# Side-chain preferences of a minibinder against a Bacteroides peptidase-domain protein

A phenylalanine projecting from a short helix was the most distinctive residue of the site, surrounded in the starting complex by nonpolar binder side chains. It belonged to the target, a Peptidase S24/S26A/S26B/S26C domain-containing protein from Bacteroides. All structures and effects on binding were computed, and none was measured.

Target sequence: MERAIDRLLQFIEYLKKSEGEVKNAKVFEKKCGLSNGYIANSKKSNGSIGSDTIAKILSSFPQLNVEWICTGRGDMLKKGMAFFSEILGSRNVSIETARDNSMFPVIEQGSMVAVSQEPENELICGQIYAIYMPDDSIFFRYVSKVESAKILVVPANREPQYGTGQELNKKKIKEIKRVVGVVKSFL

Starting sequence of the 69-residue minibinder: MRYRVIDRRTGKEYIFNSFEEAIKFLREQKKAGGFNDVTIEEYPDHLVVQFANSSRPGYYAEFLIFEEN

The two are predicted to dock like this:
């Protein structure tokens, strides 16, 4: 009988094909904050997956359909994400969750944001980028100016708390990748 | 599963008898229009798919998608 752990393994196989950074179960476990070997041990014991563990998985992979993982009913992905993934050709993007409204109304807090995994030779002014910091935080901005050692980044949201822009030292950025899509849910 | 797709710019409707056919149509529209950005809005009874080009502000295509039995 198929159990949630069997469906989770199917989802991990899907991720290997659709997201460049999830190459194996170990990377998946680390990204979700699961213990080393959790997947293998759960499969070996044919054990249940606790609701707190499912919550951790959904936090890292919001595209996963909770009804499907728990019951096998419906589709593996949320409907909007299924369309989005297939339209984009899933291997060359990763999905991030917008944690604030700094890019409102272009990117709303809680939206799933597709970030290109294609190498970038140059940053293009006027485009939206995911900016990864060494502490593993991620935020989204327009790039408005590119200099040799610095970039100027600008929020879409005009509320005072987000300011009018900031300079970032390129040495202090872990990675910077282009945003190629957004999925918003109004369920 | 049958999919009704409405092009919001023209009002033209398309009927597809599978998810795969609807996706093929949307990919063709994205490619033909030179679009490089995708936004999807999910509502209880339909999706909105918008294609844009980051280098051409105001240039977009938009499709409503309904699942029908």
């Amino acid at each position: 009988m198929e159990r949630a752990i069997d469906r989770l393994l199917q989802f991990i196989e899907y991720l290997k094909k659709s997201e460049g950074e999830v190459k194996n179960a170990k990377v998946f476990e680390k990204k979700c904050g699961l213990s080393n070997g959790y997947i293998a041990n759960s499969k070996k014991s044919n054990g249940s997956i606790g609701s707190d563990t499912i919550a951790k998985i959904l936090s890292s992979f919001p595209q996963l359909n909770v009804e499907w993982i728990c019951t096998g009913r419906g589709d593996m992905l949320k409907k909007g994400m299924a369309f989005f993934s297939e339209i984009l050709g899933s291997r060359n993007v990763s999905i991030e969750t917008a944690r604030d409204n700094s890019m409102f109304p272009v990117i709303e807090q809680g939206s799933m944001v597709a970030v290109s995994q294609e190498p970038e030779n140059e940053l293009i002014c006027g485009q939206i980028y995911a900016i990864y910091m060494p502490d593993d935080s991620i935020f989204f901005r327009y790039v408005s100016k590119v200099e040799s050692a610095k970039i100027l980044v600008v929020p879409a949201n005009r509320e005072p708390q987000y300011g009018t822009g900031q300079e970032l030292n390129k040495k202090k950025i872990k990675e910077i990748k282009r945003v190629v899509g957004v999925v918003k849910s109004f369920l | 599963m049958r999919y009704r797709v409405i092009d919001r710019r023209t009002g033209k409707e398309y009927i597809f008898n599978s998810f795969e056919e609807a996706i093929k149509f949307l990919r063709e529209q994205k490619k033909a229009g030179g679009f490089n950005d995708v936004t999807i809005e999910e509502y209880p009874d339909h999706l909105v798919v918008q294609f844009a080009n980051s280098s051409r502000p105001g240039y977009y295509a938009e499709f409503l998608i309904f699942e029908e039995n």

That phenylalanine, Phe83, and its neighbours Glu86 and Ile87 faced the binder's first helix. The binder's third strand paired through backbone hydrogen bonds with the target segment from Val180 to Phe186. Each mutant carried one binder edit, made in and compared with the incumbent, the best design up to that point.

## 1. Asp37Phe

Under Asp37Phe, binding to the target was predicted to be better. The aspartate, on the third strand, had formed a salt bridge with target Arg178. The phenylalanine instead lay against target Val106, Ile128 and the stretch from Val179 to Val182. Covering this nonpolar patch probably outweighed the loss of both the salt bridge and a hydrogen bond between binder Ser54 and target Gln127. The mutant became the incumbent.

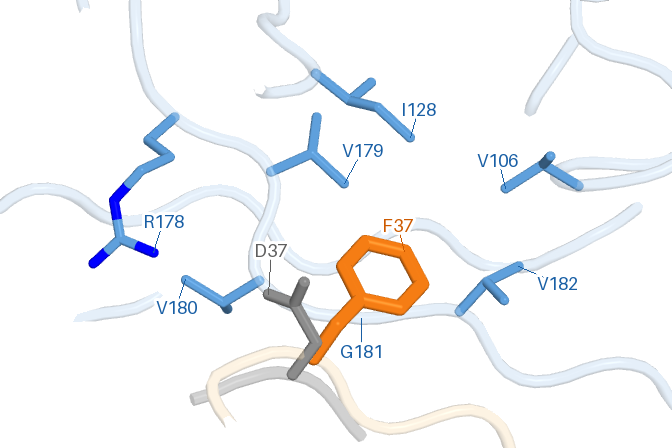
Asp37Phe, with the old side chain in gray, the new one in orange, and target Val106, Ile128 and Arg178 to Val182 in blue. The close-ups each come from a single predicted structure, whose polar contacts are dashed; the text goes by what most predictions agree on, which may be fewer bonds.

## 2. Glu42Tyr

With Glu42Tyr, the complex was expected to form less readily. Both residues paired with the backbone of target Lys184 and Phe186 from the third strand, but only the glutamate hydrogen-bonded to the backbone of target Gly80. The tyrosine rested against Lys79 and Gly80, while binder Ile40 lost touch with Gly80. The ring's packing apparently did not repay the lost hydrogen bond, and Glu42 was retained.

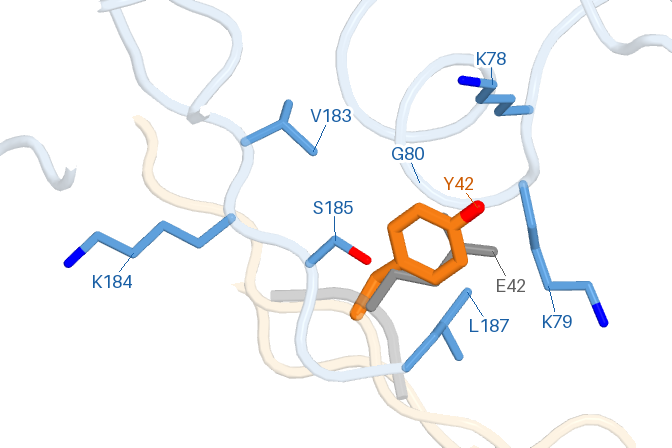
Glu42Tyr beside target Lys78 to Gly80, Val183 to Ser185, and Leu187.

## 3. Tyr43Phe

The modelled interaction of the Tyr43Phe mutant kept the strength of the incumbent. At this position, late in the third strand, either ring lay against target Phe186, which suggested that the hydroxyl contributed little. The edit was not carried forward.

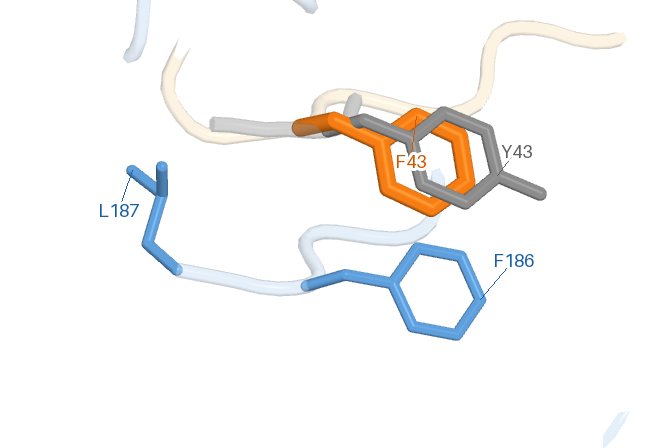
Tyr43Phe next to target Phe186 and Leu187.

## 4. Pro44Asp

Predicted binding was essentially unaffected by Pro44Asp. The proline, in the loop after the third strand, had rested on target Leu187, which the aspartate only grazed. This contact with the last residue of the target chain seemed to matter little, and the incumbent stood.

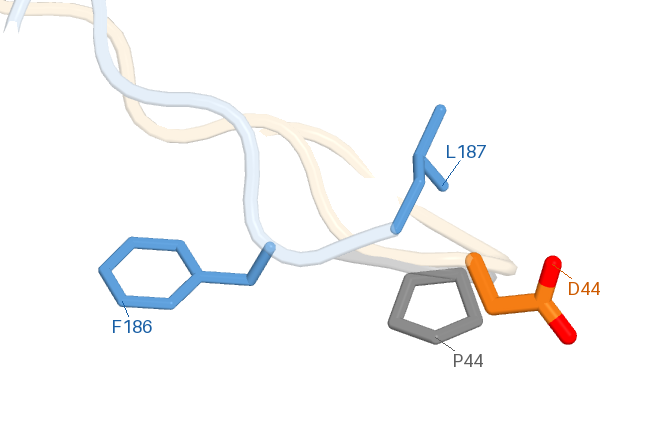
Pro44Asp near target Phe186 and Leu187.

## 5. Pro44Val

When the binder underwent Pro44Val, its complex was expected to form about as readily. Valine, also small and nonpolar, preserved the contact with target Leu187, and binder Glu42 settled against target Gly80. No advantage followed, so the proline stayed.

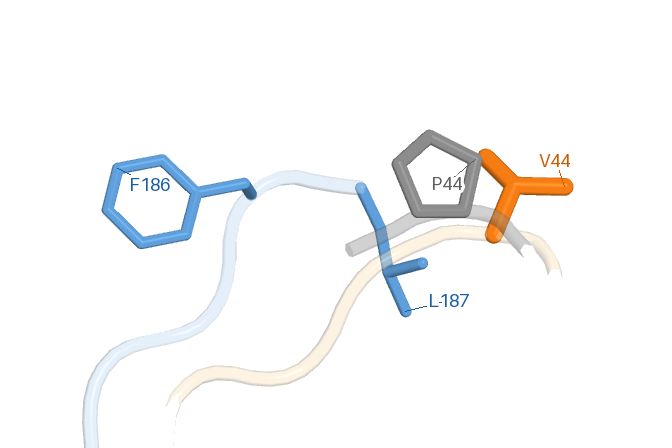
Pro44Val alongside target Phe186 and Leu187.

## 6. Ile23Lys

The Ile23Lys mutant lost predicted binding strength against the incumbent. From the first helix, the lysine still reached target Phe83 and Glu86, but it formed no salt bridge. Binder Tyr3 lost contact with Phe83, binder Phe19 lost contact with Glu86, and binder Glu20 came close to the like charge of Glu86. A charged side chain probably disturbed the nonpolar cluster around Phe83, and the edit was dropped.

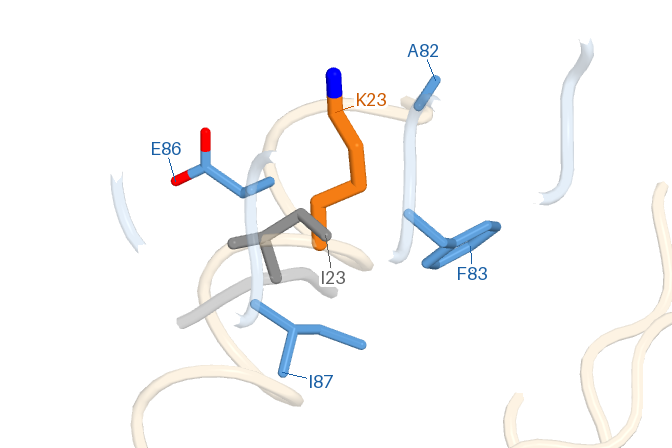
Ile23Lys facing target Ala82, Phe83, Glu86 and Ile87.

## 7. Tyr43Ile

Under Tyr43Ile, computed binding was about the same. Whereas the tyrosine had lain against target Phe186, the isoleucine only brushed Phe186 and Leu187, and binder Glu42 gained a contact with target Ser185. An aromatic ring thus appeared dispensable here, although the incumbent kept it.

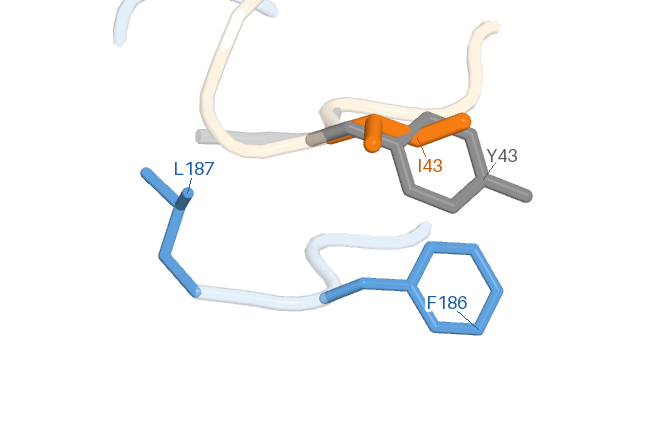
Tyr43Ile with target Phe186 and Leu187.

## 8. Ser55Leu

A binder carrying Ser55Leu was predicted to form its complex as readily as the incumbent. The loop serine had made no consistent contact with the target, and the leucine reached target Gly126. A glycine offers little surface to bury, which may explain the lack of benefit. The serine was retained.

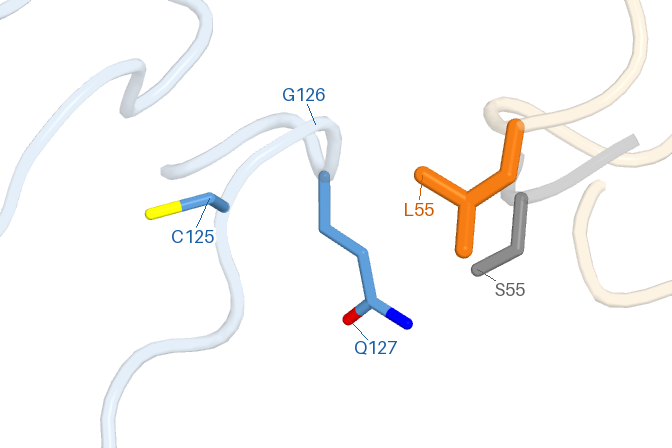
Ser55Leu near target Cys125, Gly126 and Gln127.

## 9. Asn36Thr

The Asn36Thr mutant matched the incumbent in modelled strength. At the start of the third strand, both small polar residues made only glancing contact with target Gln127, Arg178 and Val180. Little was gained or lost, and the edit was set aside.

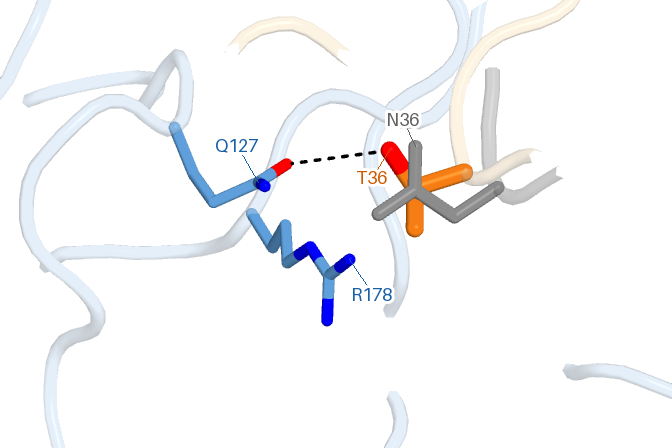
Asn36Thr beside target Gln127 and Arg178.

## 10. Ile65Val

Ile65Val left predicted binding much as it was. Although smaller by one carbon, the valine still reached target Phe83 from the fifth strand, so this side of the cluster seemed to tolerate modest trimming. The incumbent was unchanged.

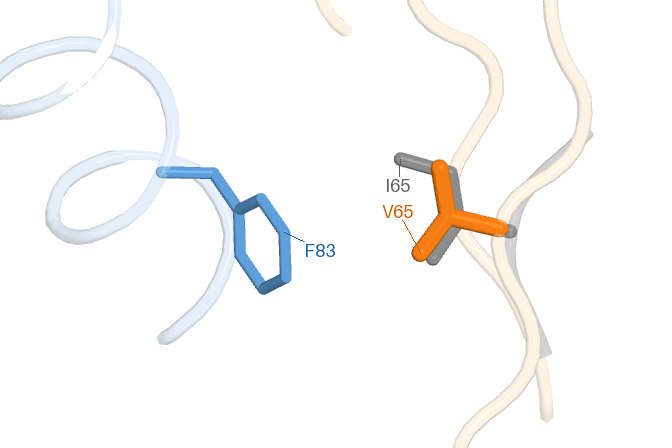
Ile65Val against target Phe83.

## 11. Pro44Glu

After Pro44Glu, the complex was expected to form about as readily as before. Like aspartate, the glutamate gave up most of the proline's contact with target Leu187. The similar outcomes of acidic and nonpolar replacements pointed to a permissive loop position, and Pro44 remained.

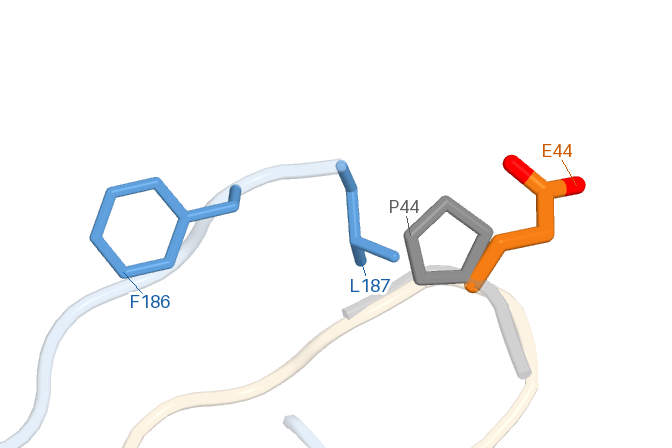
Pro44Glu close to target Phe186 and Leu187.

## 12. Leu47Phe

The computed interaction of the Leu47Phe mutant held level with that of the incumbent. The leucine, on the fourth strand, had touched target Phe83, and the larger ring also reached Lys79 and Gly80. However, binder Ile40 ceased to lie against Phe83, as did binder Glu67 against Lys79. The extra bulk seemed merely to redistribute the packing, and it was not adopted.

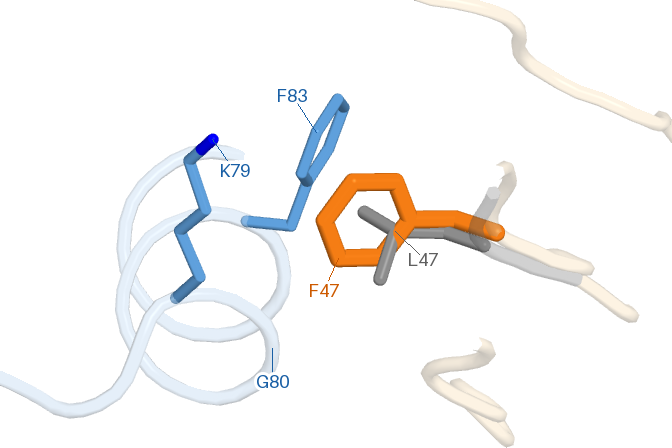
Leu47Phe beside target Lys79, Gly80 and Phe83.

## 13. Arg27Tyr

Under Arg27Tyr, binding was predicted to be worse. The arginine, on the first helix, had formed a salt bridge with target Glu86, hydrogen-bonded to its backbone and lain along Ile87. The tyrosine exchanged these interactions for a contact with target Gly89. Nearby packing also shifted, with binder Leu26 leaving Phe83 while binder Ile23 and Val38 met Ile87. Loss of the charged anchor was the likeliest cause, and Arg27 was kept.

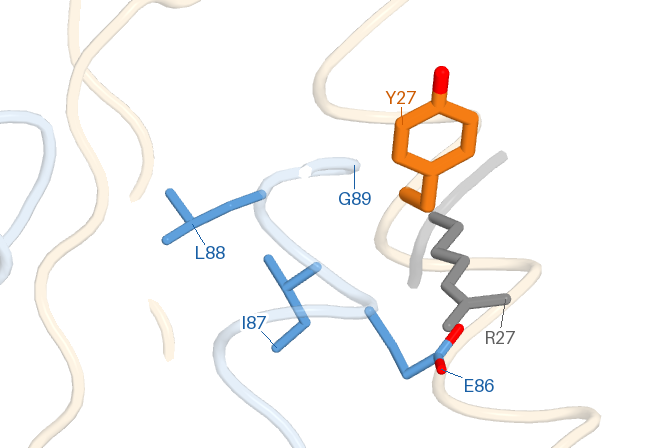
Arg27Tyr with target Glu86, Ile87, Leu88 and Gly89.

## 14. Ile40Met

With Ile40Met, the complex was predicted to form as readily. From the middle of the third strand, methionine reproduced the isoleucine's contacts with target Gly80, Phe83, Phe84 and Val183, along with its backbone hydrogen bonds to Val182 and Lys184. A flexible nonpolar chain apparently served as well as a branched one, and the incumbent stood.

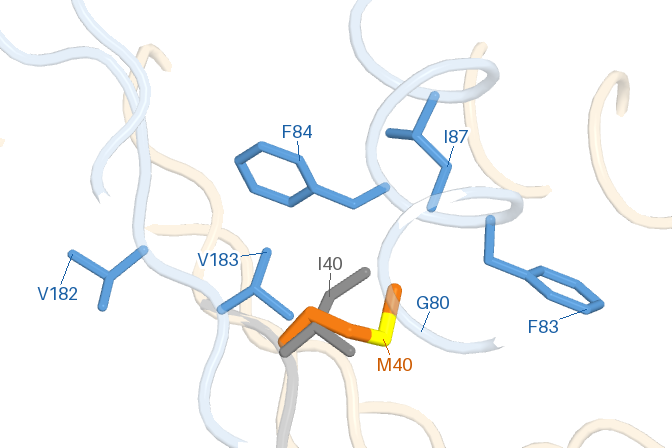
Ile40Met among target Gly80, Phe83, Phe84, Ile87, Val182 and Val183.

## 15. Ser54Pro

The modelled interaction of the Ser54Pro mutant gained strength over the incumbent. The loop serine had only skimmed target Gly126 and Gln127, whereas the proline sat against Gln127 and Ile128. New hydrogen bonds also joined binder Asn36 and Asn53 to Gln127, and binder Ser55 to the backbone of target Cys125. Proline restricts the backbone, so it may have held the loop in a suitable shape while adding nonpolar contact. This mutant, carrying both Asp37Phe and Ser54Pro, became the incumbent.

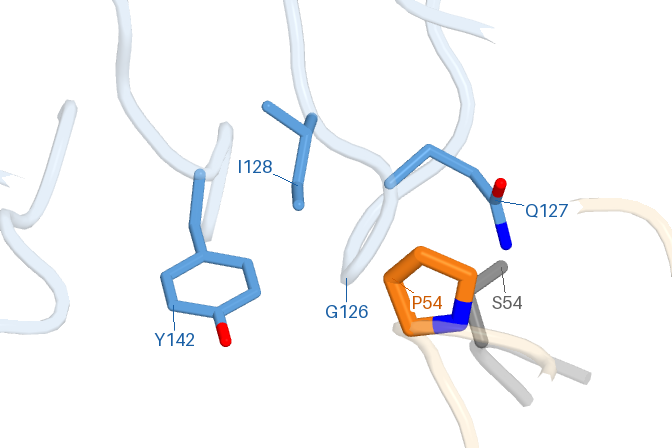
Ser54Pro next to target Gly126, Gln127, Ile128 and Tyr142.

## 16. Ile40Phe

Under Ile40Phe, predicted binding was about equal to that of the new incumbent. The ring kept the isoleucine's contacts and extended to target Ile87. Binder Val38 and Val49 met target Leu88 and Ile87, respectively, but binder Leu26 lost target Phe83. The pocket seemed to accommodate a larger nonpolar residue without rewarding it, and Ile40 stayed.

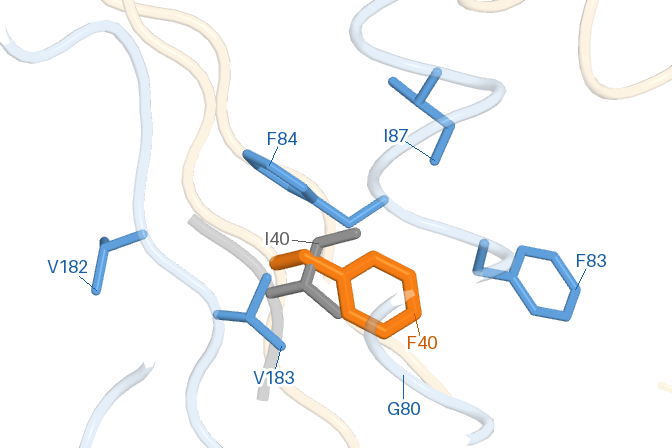
Ile40Phe amid target Gly80, Phe83, Phe84, Ile87, Val182 and Val183.

## 17. Asn36Asp

When the binder underwent Asn36Asp, its complex was expected to form about as readily. The aspartate kept the hydrogen bond to target Gln127 and added a salt bridge with target Arg178. Meanwhile, binder Asn53 and Ser55 lost their hydrogen bonds to Gln127, and Ser55 also lost its bond to target Cys125. These changes plausibly cancelled, and the edit was not retained.

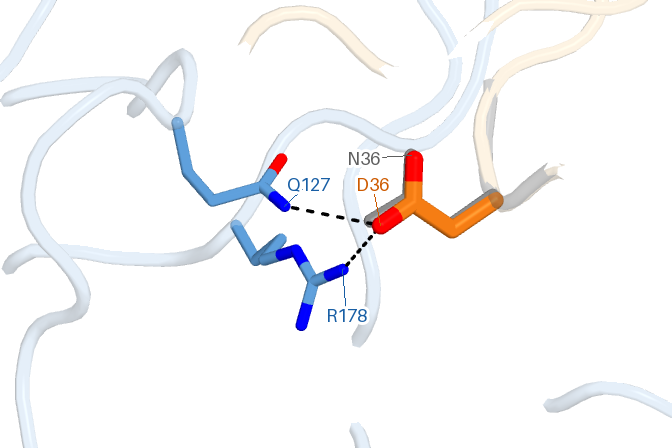
Asn36Asp near target Gln127 and Arg178.

## 18. Glu41Tyr

The Glu41Tyr mutant kept the predicted strength of the incumbent. The third-strand glutamate had touched target Phe186, while the tyrosine lay against both Lys184 and Phe186, and binder Glu42 met target Ser185. The contacts did not explain why this added packing brought no gain. The incumbent remained in place.

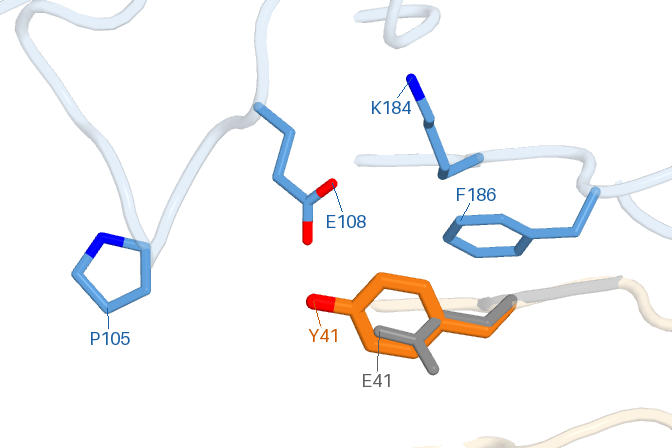
Glu41Tyr with target Pro105, Glu108, Lys184 and Phe186.

## The final design and the preferences of the site

The best design combined Asp37Phe and Ser54Pro. It was predicted to bind far better than the starting design, and its interface was modelled with confidence.

Final sequence: MRYRVIDRRTGKEYIFNSFEEAIKFLREQKKAGGFNFVTIEEYPDHLVVQFANPSRPGYYAEFLIFEEN

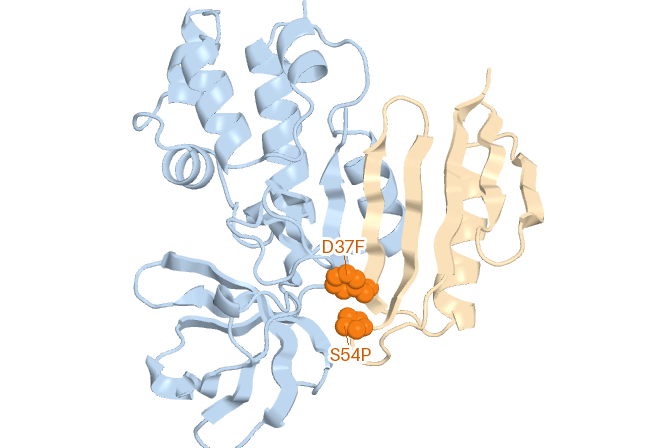
The whole final complex, with the target in pale blue, the binder in pale orange, and the side chains of binder Phe37 and Pro54 as orange spheres.

The predictions favored a binder that paired with the target's backbone through positions 38, 40 and 42, and that enclosed target Phe83 with the largely nonpolar Tyr3, Phe19, Ile23, Leu26, Ile40, Leu47 and Ile65. Both gains arose around target Ile128. There, an aromatic residue at binder position 37 suited the valine-rich patch better than an acid did, and proline at position 54 was preferred to serine, with polar neighbours hydrogen-bonding to target Gln127.

The predictions also favored keeping binder Arg27 opposite target Glu86 and binder Glu42 against the backbone of target Gly80. The substitutions to avoid were tyrosine at either of these positions and lysine at position 23, beside Phe83. Binder positions 40, 47 and 65 accepted the other nonpolar residues tried, and positions 36, 41, 43, 44 and 55 were indifferent to their replacements. At those positions, neither added bulk nor an added salt bridge was enough to improve predicted binding.